# Editing a minibinder against a DUF192 domain-containing protein

The target, a DUF192 domain-containing protein from unclassified Acidobacteriota: MQVNHSEPGRRCFAVRNRSRGTALAEDVRLADTPRARLVGLLTETALESGEGLWIYPTQAIHTFGLRFPIDVAFLDRSRRVKRVYHRLVPYRWTRLVWSAQSVLELPVGVLARTGTEVGDELEFSLREELPVPEENETEKHDFALLTKASE

The starting binder, 76 residues long: EPLTAAQFSRIALTAIYAFQRQSDDEEEEDRLTEILREVFKEAFARGATREETKAELKRRLRENGLDEVADALDEI

Structure prediction before any mutation:
Amino acid sequence: MQVNHSEPGRRCFAVRNRSRGTALAEDVRLADTPRARLVGLLTETALESGEGLWIYPTQAIHTFGLRFPIDVAFLDRSRRVKRVYHRLVPYRWTRLVWSAQSVLELPVGVLARTGTEVGDELEFSLREELPVPEENETEKHDFALLTKASE
Amino acid sequence: EPLTAAQFSRIALTAIYAFQRQSDDEEEEDRLTEILREVFKEAFARGATREETKAELKRRLRENGLDEVADALDEI
């Protein structure tokens, strides 16, 4: 088994809307390496309830090759929401959000259900670092061929 | 070597960033979106390499008046 020894344990965050007093997600993973940011959710078949992906740093995203729609919130350095997309479908992309430093990707409906709007401040709480799974189980490489587009 | 997720994302984002530096036109935005969609779907279907995918994308971009976006892909 080859473990990517340059990657520490994967951090997991709970995210709340501090402005509204609502919980957005309990298991948000951080994508803060060049490869993790580029891969995003492309190797996933779904986001489960309570999950999310926090991509840092970034000012734009795309959904080319994504297998499911997502809710998106762009955040500035103070984790204040600068732009939202509800139900961003696959094969789209976003304009640059110049004031953004990161983006939070969530299951569809979370932004509406939590009342999350532009201007709201989000609070990230580190829950626990999780061990990185074995890389040679090919979960991270199941998407390497990206042949799902020929469905 | 077929295109990986990271490689394809870098190509897509490079095109997107280059486009936005030069255009706010919604028709051009739709055109870029369709070009990216068609090129990537074809690349995935036949297992195209990174270089084959870049070449096809550049060709379609130039055919559609998005030459500066195509030129940006030479940087990666």

Two binder helices face a site formed by the target's helical R35, L38 and V39 and its loop residues L42, T43, H62, F64, G65 and Y91 through L96. Every structure and binding verdict here comes from computation, not experiment.

Edits are always in the binder. Each mutant is made from the current lead, initially the starting binder, and its edits carry forward only if it takes over.

## A12D and L13I

A12 touches target H62, and L13 touches I61 and H62. Is this mutant likely to gain or lose affinity?

Prediction: Likely to lose a great deal. No reliable binding arrangement emerges. Burying aspartate's charge may be costly, though isoleucine could share the blame.

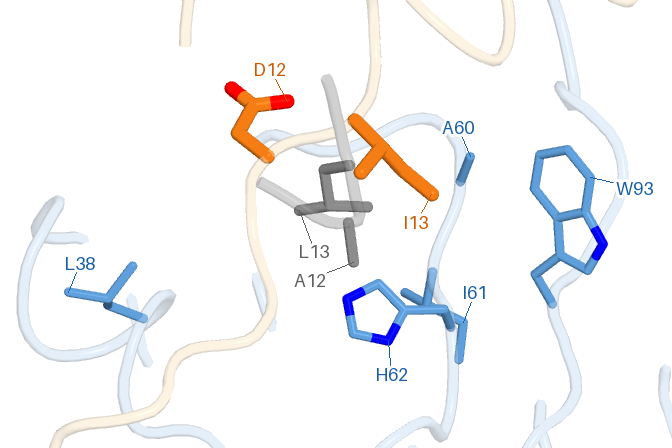
A12D and L13I near target I61 and H62, with old side chains gray, new ones orange and target residues blue. In every panel, a dashed line is a polar contact in that particular model; the text counts only contacts that most of the models share.

## P2M and K41W

P2 has no lasting target contact, while K41 rests against target Y91. What do these edits do to affinity?

Prediction: They leave it about the same. M2 stays free and W41 still meets Y91, so an aromatic ring seems to add little over lysine's hydrocarbon stem.

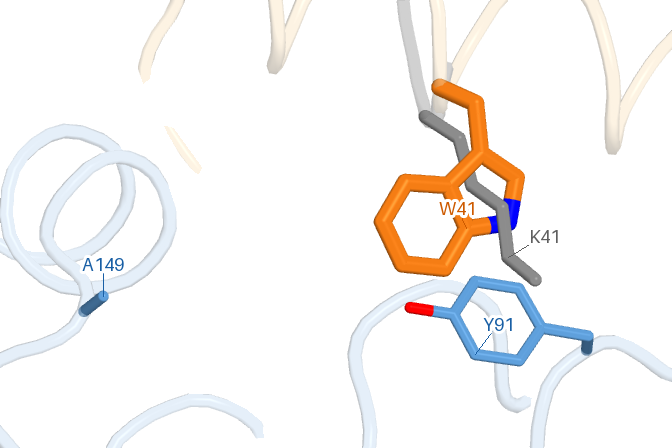
K41W beside target Y91 and A149.

## L13F and T33I

L13 lies against target I61 and H62, and T33 hydrogen-bonds to target W93. Can this mutant out-bind the current lead?

Prediction: No, it falls far short, with no dependable placement on the target. Phenylalanine may crowd the H62 loop, and isoleucine lacks threonine's hydrogen-bonding hydroxyl.

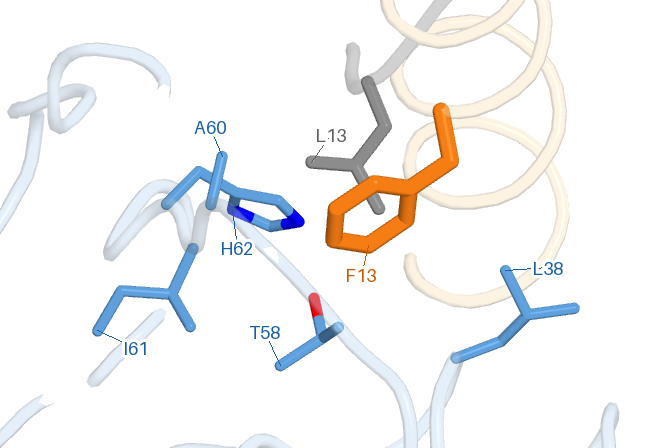
L13F near target A60, I61 and H62.

## A6L and A45G

A6 touches target L38, while A45 has no regular partner. Should affinity rise or fall?

Prediction: It should fall. L6 reaches target R35 as well as L38, but the binder shifts, and its F8 leaves target L42 and H62. Leucine's bulk may displace the first helix, or glycine may loosen the second.

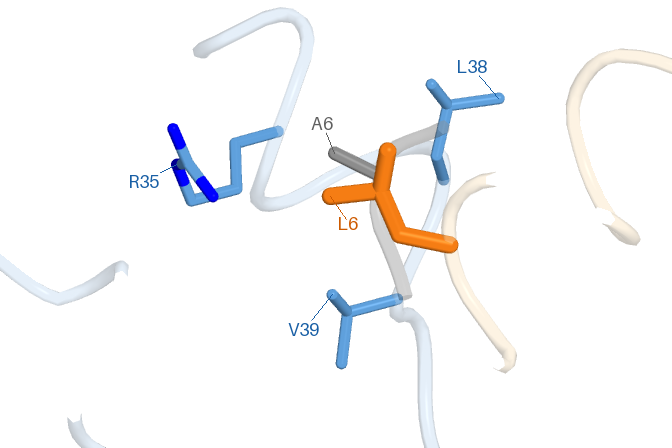
A6L beside target R35, L38 and V39.

## S9N and F44A

S9 nestles against target L38 and H62, hydrogen-bonding to the L38 backbone and to H62. F44 contacts target L146 and T147. How does affinity respond?

Prediction: It drops sharply, and no convincing complex forms. Asparagine may fit serine's niche poorly, while alanine gives up a broad hydrophobic surface.

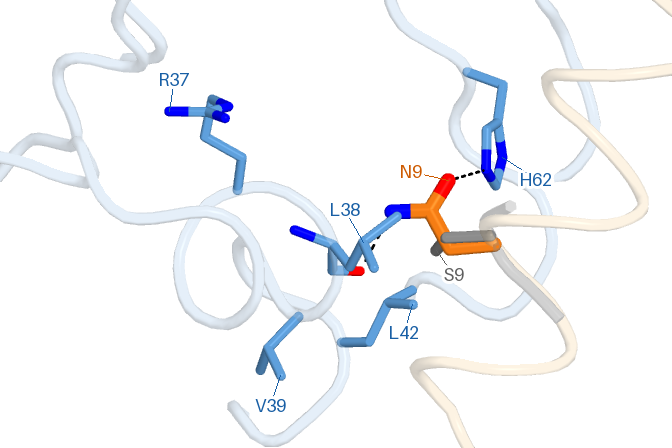
S9N near target L38 and H62.

## Q20Y and L36M

Q20 lies along target W93, R95 and L96, hydrogen-bonding to the T94 and L96 backbone. L36 touches target F64. Can this pair beat the current lead?

Prediction: No, it falls short. The binder shifts, with M36 touching F64 and W93. Y20 keeps R95 and L96 but loses the backbone hydrogen bonds, suggesting that glutamine's amide suits this exposed backbone better.

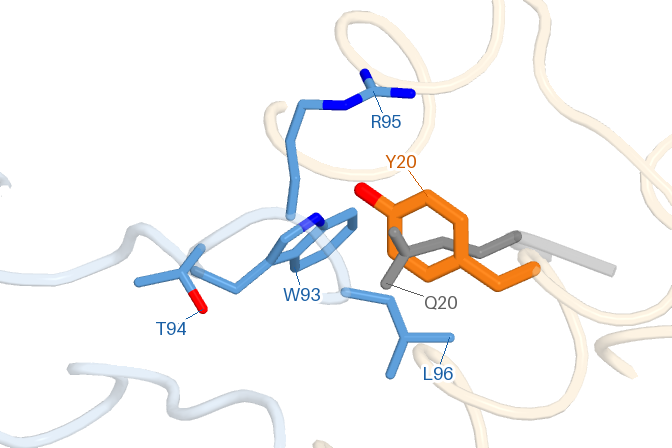
Q20Y beside target W93, T94, R95 and L96.

## L36Q and F44V

L36 meets target F64, and F44 meets L146 and T147. Is a gain or a loss of affinity more likely?

Prediction: A large loss, with no trustworthy docking. Glutamine brings a polar group to an oily contact and valine shortens a hydrophobic side chain; either could be responsible.

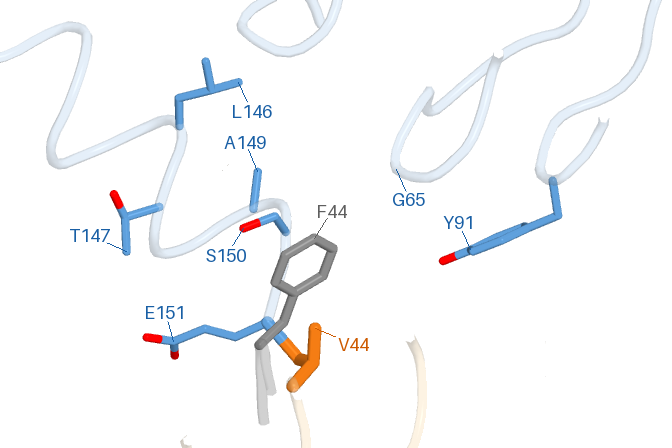
F44V near target Y91, L146 and T147.

## S9F and R37T

S9 bridges target L38 and H62, and R37 leans on target Y91. What happens to affinity?

Prediction: It falls steeply, and the binder finds no credible position. Phenylalanine cannot make serine's side-chain hydrogen bonds and is probably too large, though R37T may contribute.

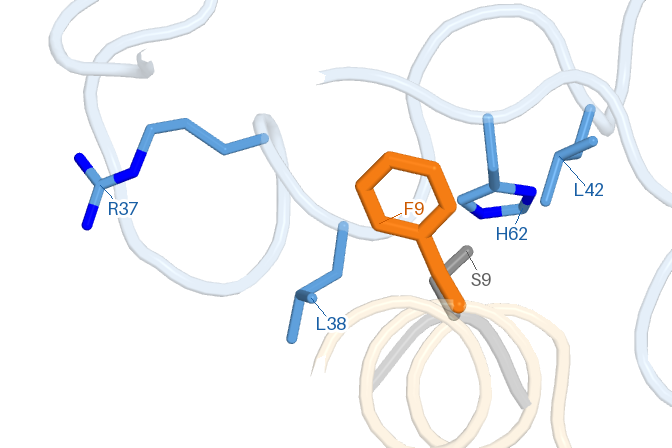
S9F near target L38 and H62, with the mutant overlaid on the earlier design's pose.

## A12V and L13T

A12 contacts target H62, and L13 contacts both I61 and H62. Can this mutant bind more tightly than the current lead?

Prediction: Yes, it can, and it becomes the current lead with both edits. V12 touches H62 and also F64, while T13 only grazes L38 and H62. Valine may fill a small gap as threonine relieves crowding, but their effects cannot be separated.

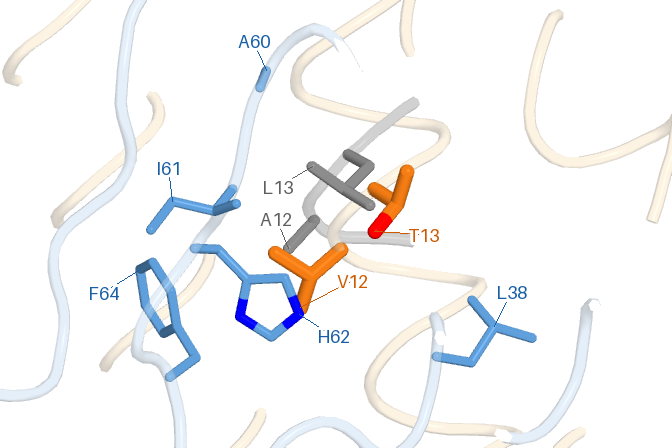
A12V and L13T near target L38, H62 and F64.

## S9N and E29D

S9 hydrogen-bonds to target H62 and the L38 backbone. E29 lies against target W93 and forms a salt bridge with R95. Is affinity likely to improve or decline?

Prediction: Likely to decline greatly. Both new residues keep those interactions, although binder R10 leaves target L38 and binder D24 loses its salt bridge to R95. Altered side-chain lengths may strain the fit, but the contacts hardly explain so large a drop.

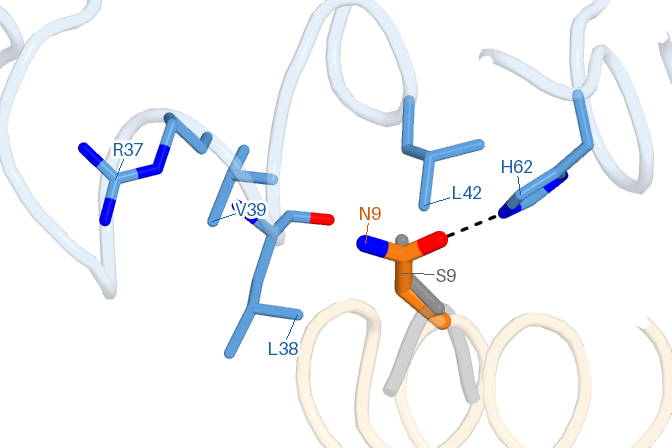
S9N beside target L38, L42 and H62.

## E29N and T33V

E29 pairs with target R95 and touches W93, to which T33 hydrogen-bonds. What effect do these edits have on affinity?

Prediction: They reduce it greatly. N29 still touches W93, and V33 meets F64 and W93, but the salt bridge and hydrogen bond vanish. Added hydrophobic contact apparently cannot replace them.

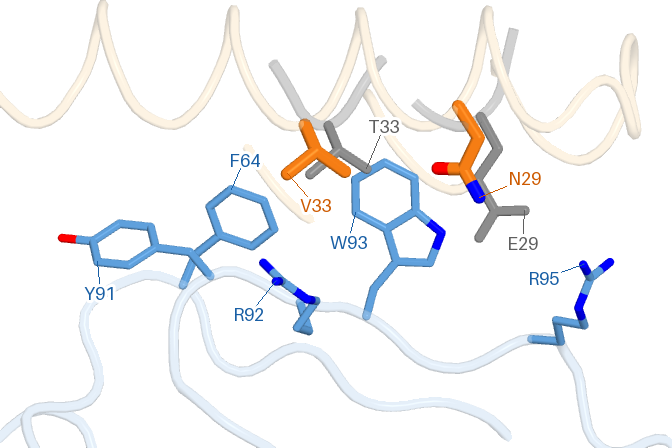
E29N and T33V near target F64, W93 and R95.

## T4F and E29L

T4 has no stable target contact, while E29 engages target W93 and R95. Can this mutant overtake the current lead?

Prediction: No, it trails far behind. F4 finds no partner, L29 keeps only W93, and the binder shifts. Given the E29D result, glutamate's reach may matter along with its charge.

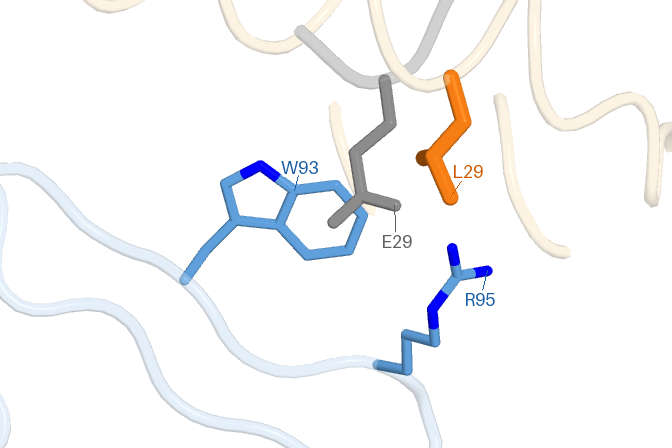
E29L beside target W93 and R95.

## A5E and S23N

A5 touches target L42, and the backbone of S23 hydrogen-bonds to target R95. Should this mutant gain or lose affinity?

Prediction: Likely neither; affinity probably holds. E5 retains L42, while N23 just brushes R95. These positions seem to tolerate some change.

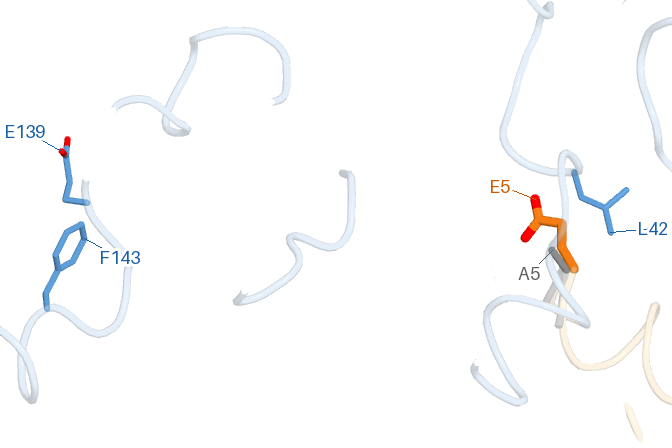
A5E near target L42, E139 and F143.

## A6G and S9R

A6 now skims target R35, L38 and V39, while S9 hydrogen-bonds to L38 and H62. Where does affinity go?

Prediction: Far down. G6 only skims L38. R9 keeps the L38 backbone bond and touches L42 and H62, but no longer hydrogen-bonds to H62. Arginine may overfill the niche, and glycine may weaken the helix.

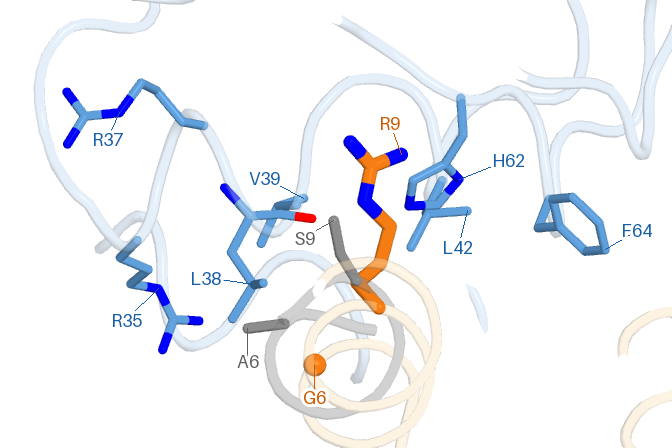
A6G and S9R near target L38, L42 and H62.

## T4K and R37V

T4 has no consistent partner, and R37 rests on target Y91. Can this mutant outdo the current lead?

Prediction: No, it roughly ties. K4 stays free, V37 meets target F64 instead, and binder K41 picks up Y91. One contact may simply compensate for another.

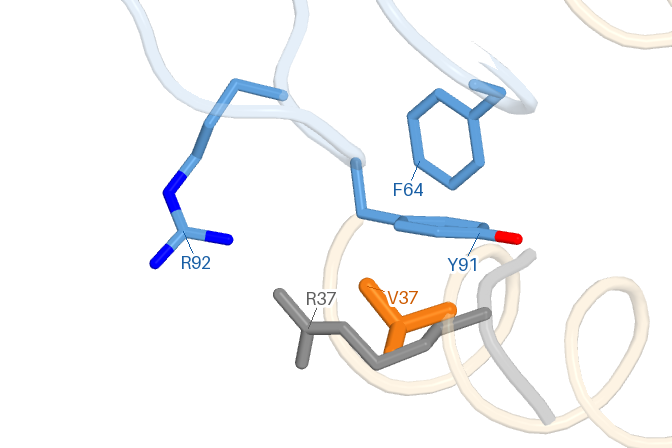
R37V near target F64, Y91 and R92.

## R10W and V12M

R10 lies against target L38, and V12 against H62 and F64. Is tighter or weaker binding expected?

Prediction: Much weaker. Both new residues keep the same partners, so the contacts offer no explanation. Extra bulk at either position might impair the fit.

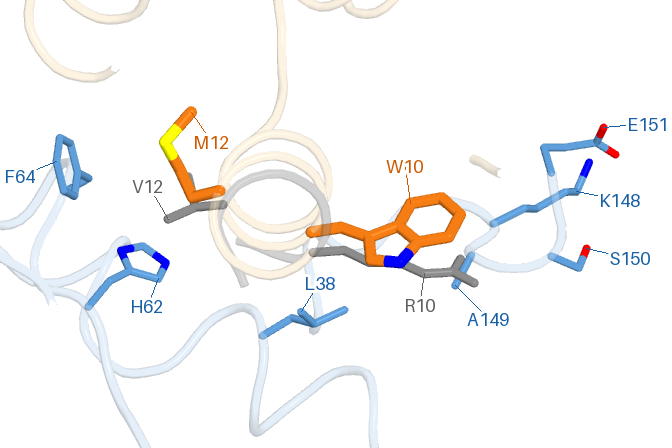
R10W and V12M near target L38, H62 and F64.

## D24E and L36F

D24 forms a salt bridge with target R95, and L36 touches target F64. How do these edits change affinity?

Prediction: They lower it greatly. E24 makes only glancing contact with R95, while F36 still meets F64. The lost salt bridge or the stiffer, larger ring could be the cause.

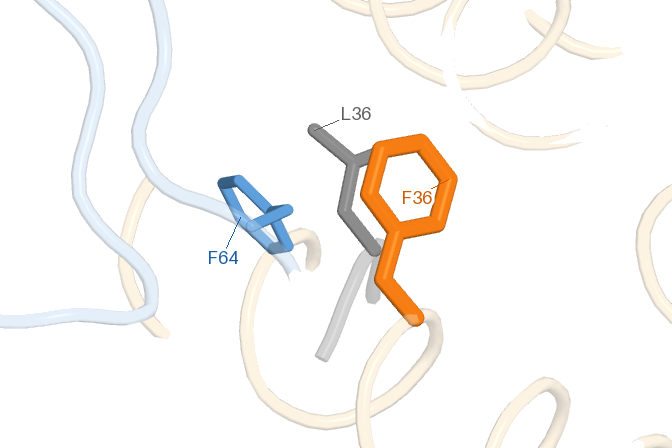
L36F beside target F64.

## T4I and Y17V

T4 makes no sustained target contact, whereas Y17 touches target A60 and L96. Can this mutant out-bind the current lead?

Prediction: Yes, it can, and it takes over with both edits. Neither new residue holds a target contact, and binder F8 leaves target F64. However, binder P2, R37 and K41 gain target T43, F64 and Y91, respectively. Removing tyrosine may let the helices settle, but T4K with R37V gained similar contacts and only tied, so the cause is uncertain.

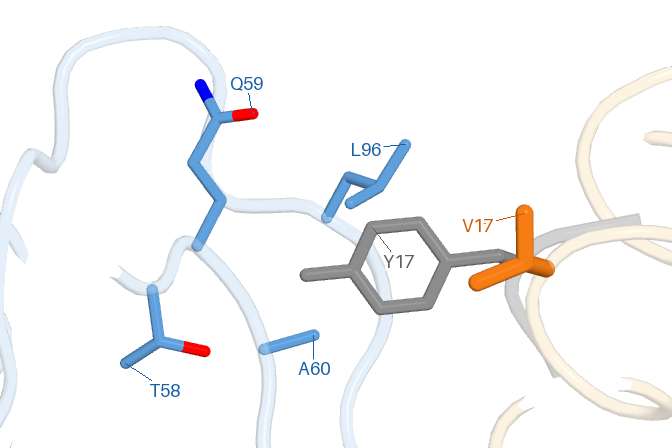
Y17V near target A60 and L96.

## The resulting design

The best design overall carries T4I, A12V, L13T and Y17V. It is predicted to bind far better than the starting binder, with a confidently modelled interface.

Its sequence: EPLIAAQFSRIVTTAIVAFQRQSDDEEEEDRLTEILREVFKEAFARGATREETKAELKRRLRENGLDEVADALDEI

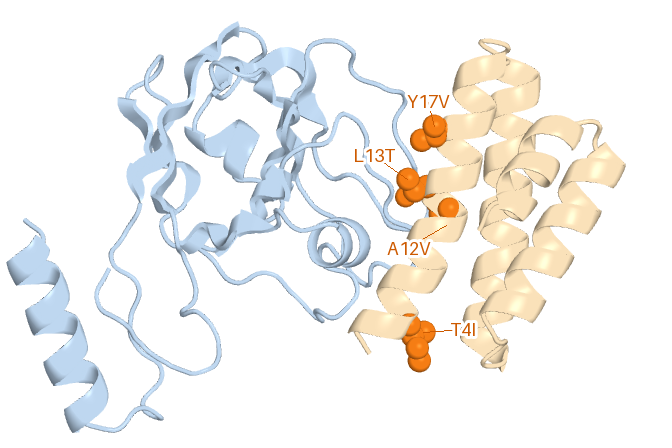
The final complex, with the target pale blue, the binder pale orange and side chains that differ from the start as orange spheres.

## What this target wants

Every mutant pairs its edits, so preferences at single positions are inferences. On the first helix, the predictions favor a small hydrogen-bonding serine at 9 between target L38 and H62, a compact hydrophobic valine at 12 against H62 and F64, and modest side chains at 6, 13 and 17.

Target W93 is surrounded by binder I16, F19, Q20, E29, L32 and T33. Here the predictions favor hydrophobic cover with well-placed polar groups: glutamine at 20 for the target backbone, glutamate at 29 for R95 and threonine at 33 for W93. They also favor keeping leucine at 36 against target F64 and phenylalanine at 44, which finally rests on target G65 and Y91.

Binder positions 2, 4, 5, 23, 37 and 41 appear more forgiving. The predictions argue against enlarging 9, placing a charged or long side chain at 12, introducing glycine into the helices, and trading the polar links around target W93 and R95 for hydrophobic contact alone.